# Mutations in a minibinder against Arachis ipaensis cysteine proteinase inhibitor 1

The binder covers a surface of cysteine proteinase inhibitor 1 (isoform X1) from Arachis ipaensis that is made largely of loops: a glycine-rich stretch near the N-terminus, a loop of small and aliphatic residues, and a loop carrying a phenylalanine and an asparagine. Adjoining strands and part of a helix complete the site.

Target sequence: MCGGVGPYSMTDKYRQKLVKDMIQKSLRIYNRKNKVNFEFDKLVSVNAGAVAGLMFYITFNARSGDDAPQTFYSKVWKTFNGYIKVQFCVIGSWYISGCWYISGCWYISGCWYFSGLSCGI

Starting sequence of the 90-residue binder: QTAAEIVRRALDRVDSGRASYEQIKREFERLRARYEGPARNQLAVELAEAFIALYHELKSEPDSPEVRRRIRKLKRIYDEFDEVFYKGSQ

The two are predicted to dock like this:
């Protein structure tokens, strides 16, 4: 997995729409599960690998009302049949122990180490 | 040659009997071998996107035995691509 993941170029409208749809679906699932109302704020990074379709590792900011934006991490699978399946979506304020927790949780995905993993900061 | 052209040509050649699945697999192996590192990953992602796009195109056509046959062939070609690029990345 780690060796087959890299930056996903956002230069065409198809990719931009796809990633937007993935973020919206990730937030819908997160909001429903946690009974909150985060709205998309800003894309930070996207990485992808060709694994049984496409696997996406998306880092983005979202905010709830007037609160400061928070960082979210989402792993999303686009199947060969075209279905978008959110594997997980978590909020980055979870970092508190530094890169150890973030690395542990997302190291298997590899992409997160490359796309913004922060050891301690 | 774009990833979309590569995938469509592979399907057309298999569909017309001008290429076997084993021949297609070897062509993907050679294509993979031309690149390394980030460029190889980018190629693999572009090819996977092309497979999904062509699948969607075929699924949007009126259902018929011919369309179903082409979808089965496309899925089989995808399996060869996936084995080459996924297995080769392990």
């Amino acid at each position: 997995m780690c060796g087959g993941v890299g930056p996903y170029s956002m230069t065409d409208k198809y990719r931009q729409k796809l990633v937007k749809d993935m973020i919206q679906k990730s937030l819908r699932i997160y909001n429903r599960k946690n009974k909150v109302n985060f709205e998309f704020d800003k894309l930070v990074s996207v990485n992808a690998g060709a694994v049984a379709g496409l696997m996406f590792y998306i880092t983005f900011n979202a905010r709830s009302g007037d609160d400061a934006p928070q960082t979210f991490y989402s792993k999303v699978w686009k199947t060969f049949n075209g279905y978008i399946k959110v594997q997980f979506c978590v909020i980055g304020s979870w970092y508190i122990s530094g890169c150890w927790y973030i690395s542990g949780c997302w190291y298997i995905s590899g992409c997160w180490y490359f796309s913004g993993l922060s050891c301690g900061i | 040659q774009t990833a979309a052209e590569i995938v469509r040509r592979a399907l057309d050649r298999v569909d017309s009997g001008r290429a076997s699945y084993e021949q297609i697999k070897r062509e993907f192996e050679r294509l993979r071998a031309r690149y390394e590192g980030p460029a190889r990953n980018q190629l693999a992602v572009e090819l996977a996107e092309a497979f999904i796009a062509l699948y969607h195109e075929l699924k949007s056509e009126p259902d018929s035995p011919e369309v179903r046959r082409r979808i089965r062939k496309l899925k089989r070609i995808y399996d060869e691509f996936d084995e080459v690029f996924y297995k080769g990345s392990q």

The binder meets this surface with its third and fourth helices. Each variant is compared with the template, meaning the best design up to that point. All structures and effects on binding described here come from computation, not from experiment.

## Tryptophan in place of Glu49

Consider tryptophan in place of Glu49, on the binder's third helix. Predicted affinity falls far below that of the template. The glutamate forms a salt bridge with target Arg15 and both lies against and hydrogen bonds to target Tyr8. Tryptophan is bulky and uncharged, and the variant has no reliable modelled pose. Losing the polar contacts is a likely cause, though size may add to it.

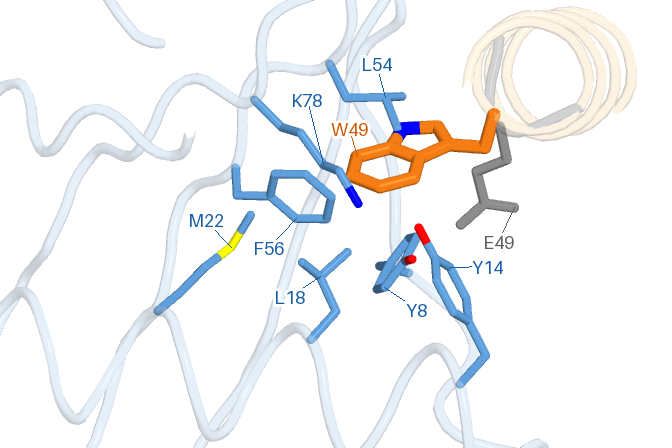
Tryptophan (orange) in place of binder Glu49 (gray), overlaid on the template's pose, with target residues including Tyr8, Tyr14 and Leu54 in blue. The close-ups each come from a single predicted structure, whose polar contacts are dashed; the text goes by what most predictions agree on, which may be fewer bonds.

## Glycine in place of Glu49

With glycine in place of binder Glu49, computed binding comes out much weaker than for the template, and the binder cannot be placed with confidence. Glycine crowds nothing, but it offers nothing to target Tyr8 or Arg15 and tends to loosen helices. Since a large and a tiny replacement both fare badly, the glutamate's own chemistry probably matters.

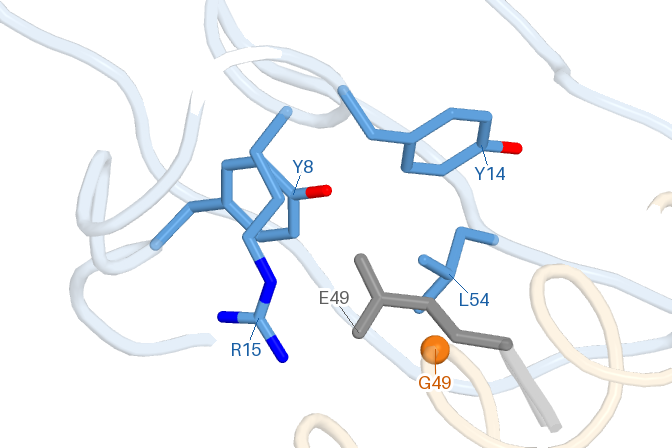
Glycine in place of binder Glu49, with target Tyr8, Tyr14, Arg15 and Leu54.

## Glutamine in place of Asn41

Glutamine in place of Asn41, on the binder's third helix, is predicted to bind about as tightly as the template. The asparagine rests against target Gly4 and Val5. Glutamine carries the same amide one carbon further out, touching target Val5 and Gly6 and hydrogen bonding to the target backbone at Gly6 and Ala48. The new bonds bring no clear gain, perhaps because a more flexible side chain costs more to hold still. The template keeps asparagine.

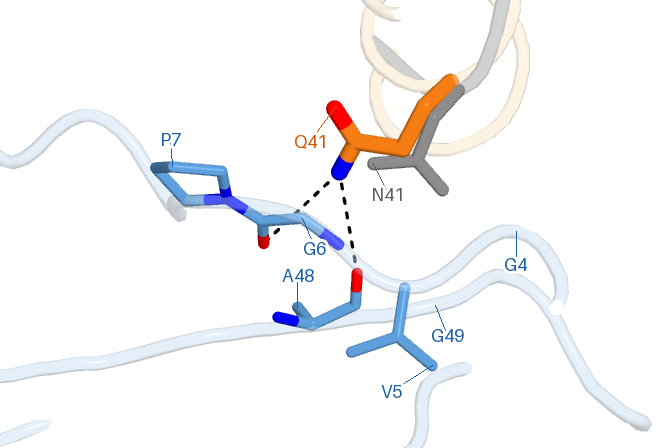
Glutamine in place of binder Asn41, with target Gly4, Val5, Gly6 and Ala48.

## Histidine in place of Asn41

The variant assessed here has histidine in place of binder Asn41, and its predicted binding is far weaker than the template's. Where asparagine sits against target Gly4 and Val5, histidine gives no dependable pose from which to read contacts. A rigid ring may fit this stretch of target backbone less well than a slim amide.

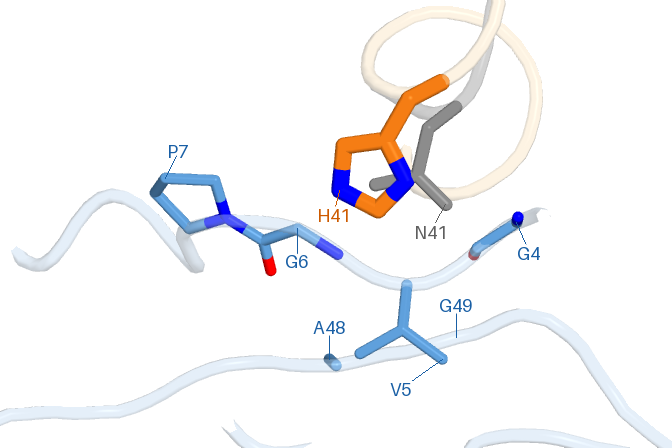
Histidine in place of binder Asn41, with target Gly4 through Pro7, Ala48 and Gly49.

## Tyrosine in place of Glu49

For tyrosine in place of binder Glu49, the computed consequence is that binding worsens greatly. The arrangement of the complex becomes uncertain. A tyrosine hydroxyl could in principle hydrogen bond to target Tyr8, but it cannot replace the salt bridge to target Arg15, which again suggests that the carboxylate is important.

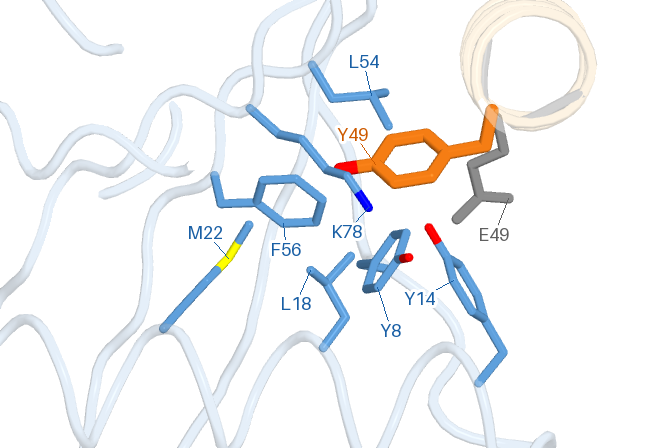
Tyrosine in place of binder Glu49, overlaid on the template's pose, with target Tyr8, Tyr14, Leu54 and neighbors.

## Isoleucine in place of Tyr55

Isoleucine in place of Tyr55, on the binder's third helix, leaves the predicted stability of the complex about unchanged. The tyrosine lies against target Phe80 and Asn81 and hydrogen bonds to the latter. Isoleucine keeps only the Phe80 contact, while binder Lys59 gains a hydrogen bond to Asn81, which may offset the loss in this template. The mutation is not carried forward.

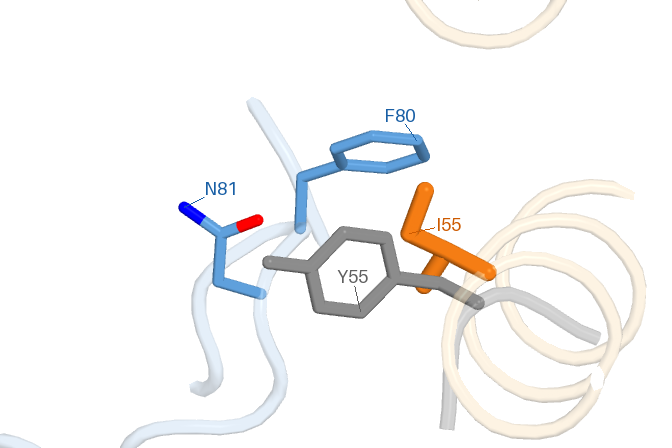
Isoleucine in place of binder Tyr55, with target Phe80 and Asn81.

## Tryptophan in place of Lys75

Consider tryptophan in place of Lys75, on the binder's fourth helix. Relative to the template, expected affinity is sharply lowered. The lysine touches target Phe80, plausibly through its flexible hydrocarbon stem. With tryptophan no trustworthy pose emerges, so a broad, stiff indole may be too much for the space beside that ring.

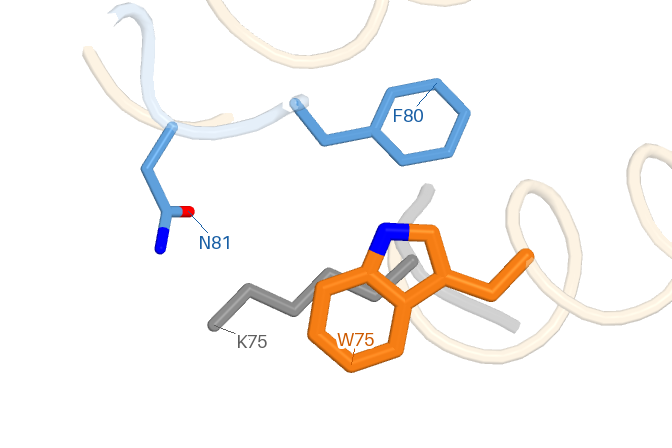
Tryptophan in place of binder Lys75, with target Phe80 and Asn81.

## Tyrosine in place of Phe51

With tyrosine in place of Phe51, on the binder's third helix, modelled binding comes out far weaker than for the template. The phenylalanine only grazes target Phe80, yet adding a hydroxyl leaves the binder's placement unresolved. So light a contact does not explain the loss. One possibility is that the hydroxyl disturbs packing within the binder.

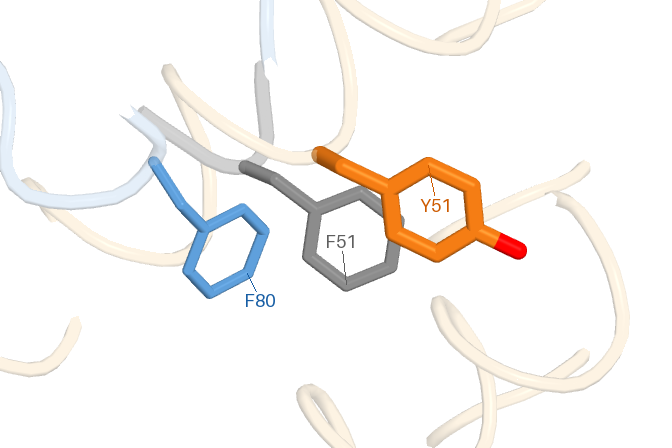
Tyrosine in place of binder Phe51, with target Phe80.

## Alanine in place of Tyr86

Alanine in place of Tyr86, on the binder's fourth helix, is predicted to bind more tightly than the template. The tyrosine leans on target Val51, whereas alanine just brushes target Ala50. The contacts alone do not account for the gain, though removing the ring may let the rest of the binder seat better. This variant becomes the template.

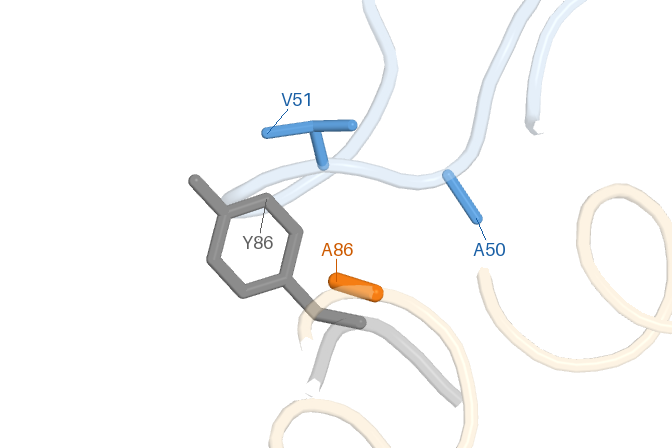
Alanine in place of binder Tyr86, with target Ala50 and Val51.

## Glutamine in place of Asn41, alongside Ala86

Glutamine in place of binder Asn41 is assessed here on the new template, and computed binding is on par with it. In this template the asparagine touches target Gly4 and Val5 and also hydrogen bonds to the target backbone at Val5 and Ala48. Glutamine bonds to Gly6 and Ala48 instead and extends its contact to target Met1 and Gly6. This looks like an even exchange between amides, and the template stands.

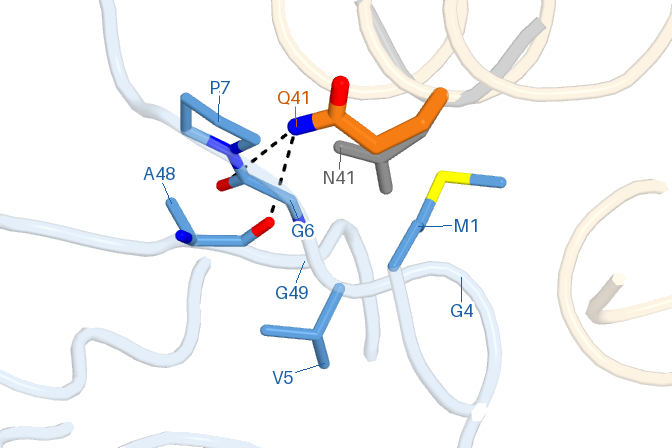
Glutamine in place of binder Asn41, with target Met1, Gly4, Val5, Gly6 and Ala48.

## Arginine in place of His56

For arginine in place of His56, on the binder's third helix, the prediction is that binding holds. The histidine hydrogen bonds to the backbone of target Asn81, while arginine makes no lasting contact with the target. That bond therefore seems to contribute little on balance. The mutation is not adopted.

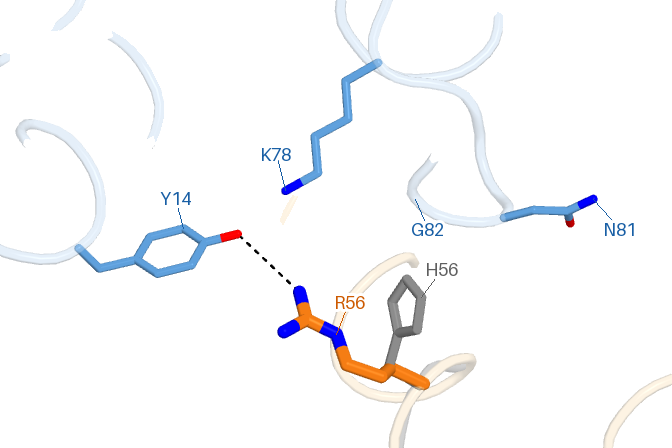
Arginine in place of binder His56, with target Tyr14, Lys78, Asn81 and Gly82.

## Alanine in place of Val45

Alanine in place of Val45, on the binder's third helix, strongly destabilizes the modelled complex. The valine nestles among target Tyr8, Ala48, Gly49 and Leu54, spanning separate segments of the target chain. Without its two methyl groups, the binder finds no well-defined position. The likely reason is that alanine leaves this nonpolar patch underfilled.

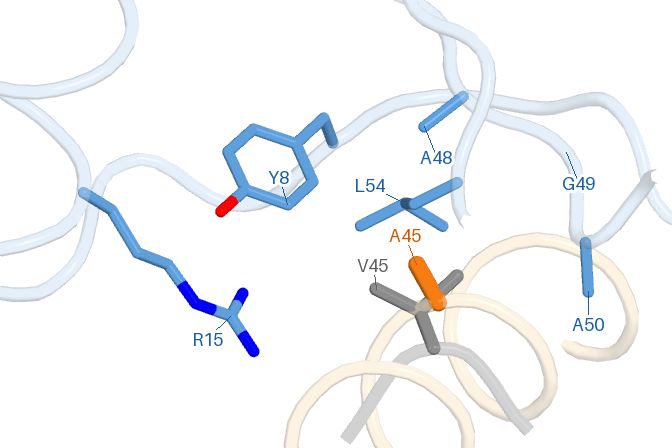
Alanine in place of binder Val45, with target Tyr8, Ala48, Gly49 and Leu54.

## Tryptophan in place of Asn41

Consider tryptophan in place of binder Asn41. Predicted affinity is greatly lowered relative to the template. The indole lies against target Gly4, Gly6 and Pro7, but the asparagine's hydrogen bonds to the target backbone at Val5 and Ala48 are gone. Binder Val45 also loses touch with target Ala48. Taken with the histidine variant, this suggests that rings fit poorly where an amide can approach the backbone closely.

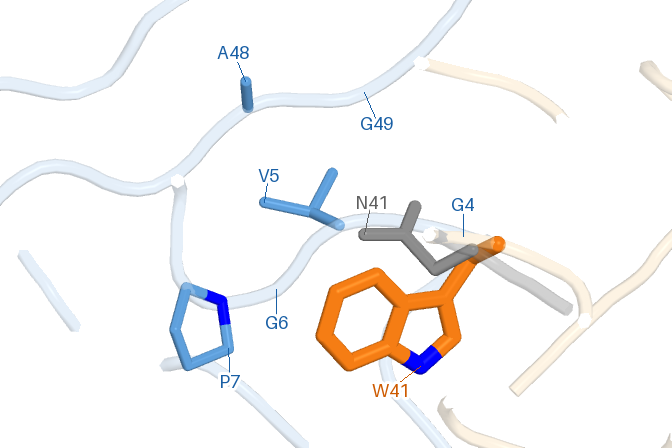
Tryptophan in place of binder Asn41, with target Gly4 through Pro7 and Ala48.

## Glycine in place of His56

With glycine in place of binder His56, computed binding comes out stronger than for the template. The hydrogen bond to the backbone of target Asn81 disappears and glycine makes no persistent contact, so no direct interaction explains the gain. Arginine loses the same bond without benefit, which hints that removing bulk or freeing the backbone helps near this target loop. The template now carries both Gly56 and Ala86.

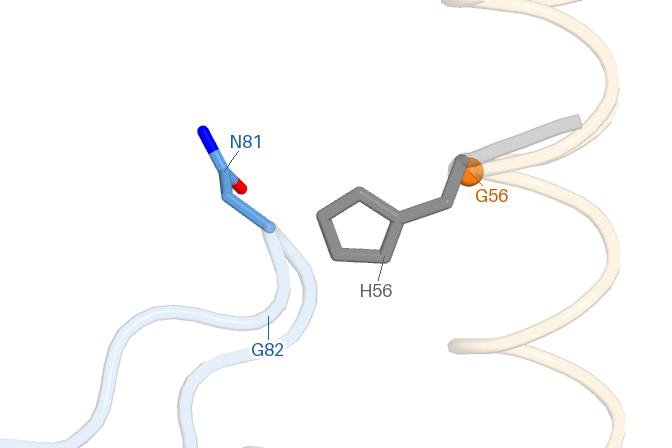
Glycine in place of binder His56, with target Asn81 and Gly82.

## Histidine in place of binder Ala48

Histidine in place of Ala48, on the binder's third helix, is predicted to bind far more loosely than the template. The alanine sits against target Leu54. Histidine keeps that contact, reaches target Ala50 and Gly53, and hydrogen bonds to the Gly53 backbone. However, binder Val45 parts from target Gly49, and binder Ile52 from target Leu54. The larger side chain appears to prop the helix away from the surface.

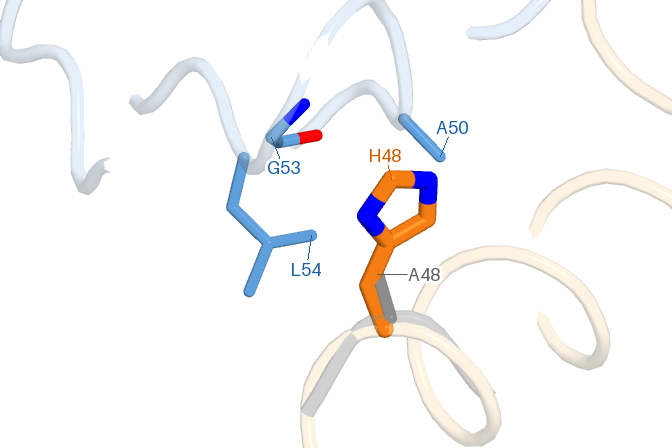
Histidine in place of binder Ala48, with target Ala50, Gly53 and Leu54.

## Glutamine in place of Asn41, alongside Gly56 and Ala86

This variant puts glutamine in place of binder Asn41, and its expected binding is again level with the template's. Here the asparagine touches target Val5 and hydrogen bonds to the backbone of target Ala48. Glutamine keeps both, adds contact with target Gly4 and Gly6, and bonds to the Gly6 backbone. Either amide seems to suffice, and asparagine stays.

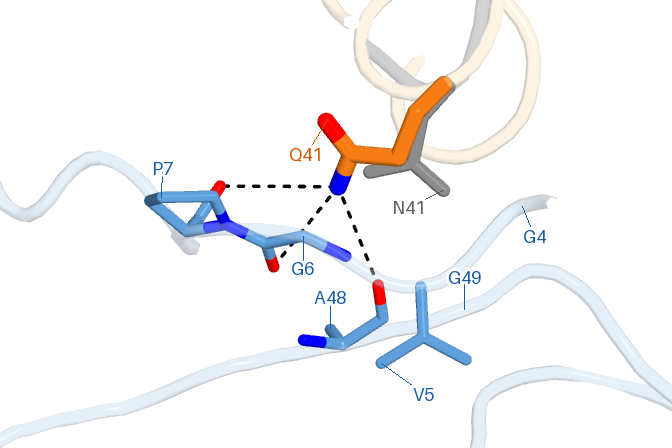
Glutamine in place of binder Asn41, beside target Gly4, Val5, Gly6 and Ala48.

## Isoleucine in place of Tyr55, alongside Gly56 and Ala86

For isoleucine in place of binder Tyr55 on this template, predicted binding worsens. The tyrosine touches target Phe80 and Asn81, and isoleucine only Phe80. Binder Lys59 again picks up a hydrogen bond to Asn81, but this time binder Leu74 loses its contact with Phe80. That loss may be why a mutation that is neutral in the starting design has a cost here. The template keeps tyrosine.

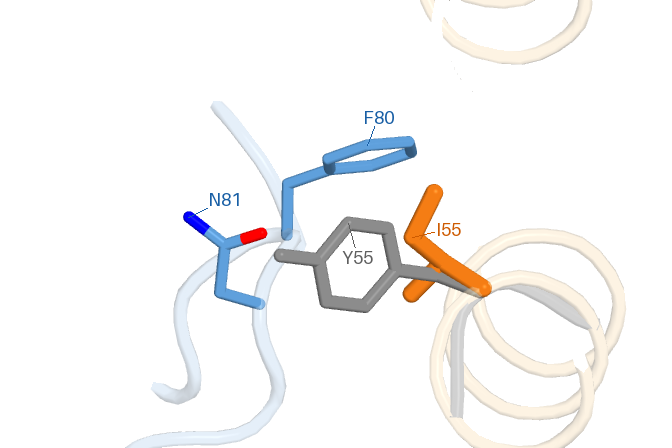
Isoleucine in place of binder Tyr55, beside target Phe80 and Asn81.

## Isoleucine in place of binder Ala48

Isoleucine in place of binder Ala48 is computed to destabilize the complex severely. It touches target Ala50 and Gly53 in addition to Leu54, and binder Tyr55 gains a hydrogen bond to target Asn81. Meanwhile binder Val45 loses target Ala48 and Gly49, and binder Ile52 loses target Leu54. Polar histidine and nonpolar isoleucine disrupt the same neighbors, which points to size as the problem.

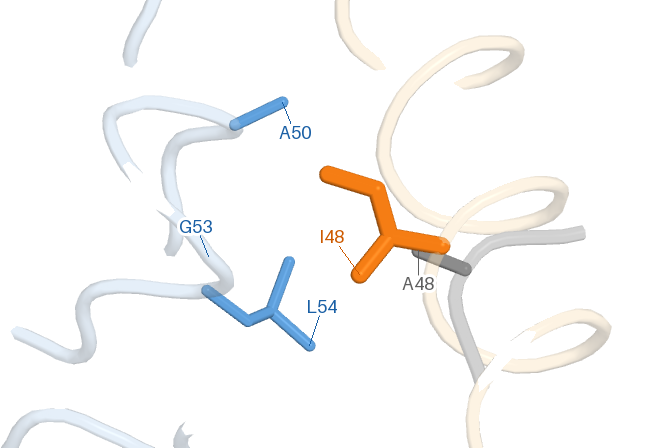
Isoleucine in place of binder Ala48, with target Ala50, Gly53 and Leu54.

## Tyrosine in place of Leu74

Consider tyrosine in place of Leu74, on the binder's fourth helix. Modelled affinity drops far below the template's. Both side chains touch target Phe80, but with tyrosine present, binder Phe51 no longer does. The longer aromatic side chain probably upsets the cluster of binder residues around that ring.

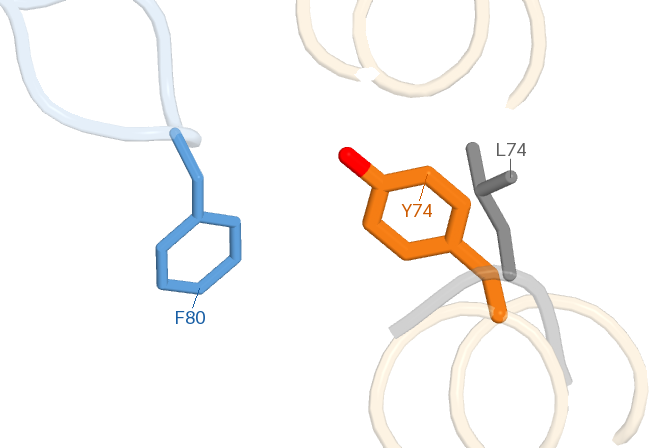
Tyrosine in place of binder Leu74, with target Phe80.

## The design with Gly56 and Ala86

The best design overall has glycine in place of His56 and alanine in place of Tyr86. It is predicted to bind far better than the starting design, and its interface is modelled with confidence.

Final sequence: QTAAEIVRRALDRVDSGRASYEQIKREFERLRARYEGPARNQLAVELAEAFIALYGELKSEPDSPEVRRRIRKLKRIYDEFDEVFAKGSQ

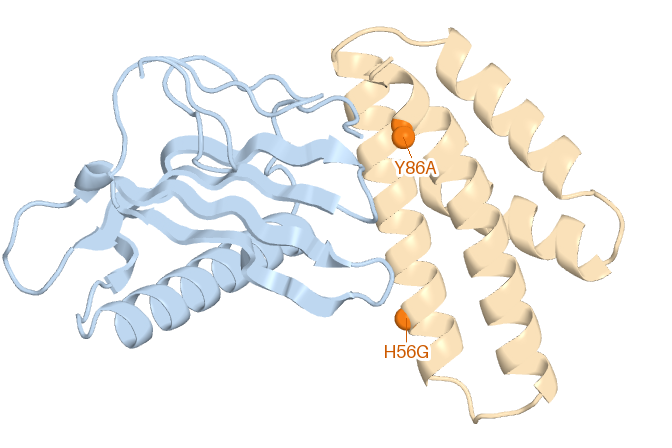
The whole final complex, with the target pale blue, the binder pale orange and the mutated binder positions 56 and 86 as orange spheres.

## What this target wants from a binder

The predictions favor a helix lying close against target Tyr8 and Leu54. On it, binder Glu49 pairs with target Arg15 and hydrogen bonds to Tyr8, and binder Val45 fills the adjacent nonpolar patch. A small alanine at binder position 48 appears to let Val45 and Ile52 stay seated. At binder position 41, either asparagine or glutamine suits the target's exposed backbone.

Around target Phe80, the favored arrangement is a largely nonpolar cradle of binder Phe51, Ile52, Tyr55, Leu74, Lys75 and Tyr78, with Tyr78 also hydrogen bonding to the backbone of target Gly53. The roles of Ile52 and Tyr78 rest on modelled contacts alone, since neither is mutated. At binder positions 56 and 86, the predictions prefer glycine and alanine respectively, even though each gives up a contact.

They argue against replacing the binder's Glu49 with glycine or an aromatic residue, shrinking Val45 or enlarging Ala48. They also disfavor rings at position 41, tyrosine at 51 or 74, tryptophan at 75 and, in the final design, isoleucine at 55. On this surface, a larger side chain that gains contacts at its neighbors' expense is predicted to be a poor trade.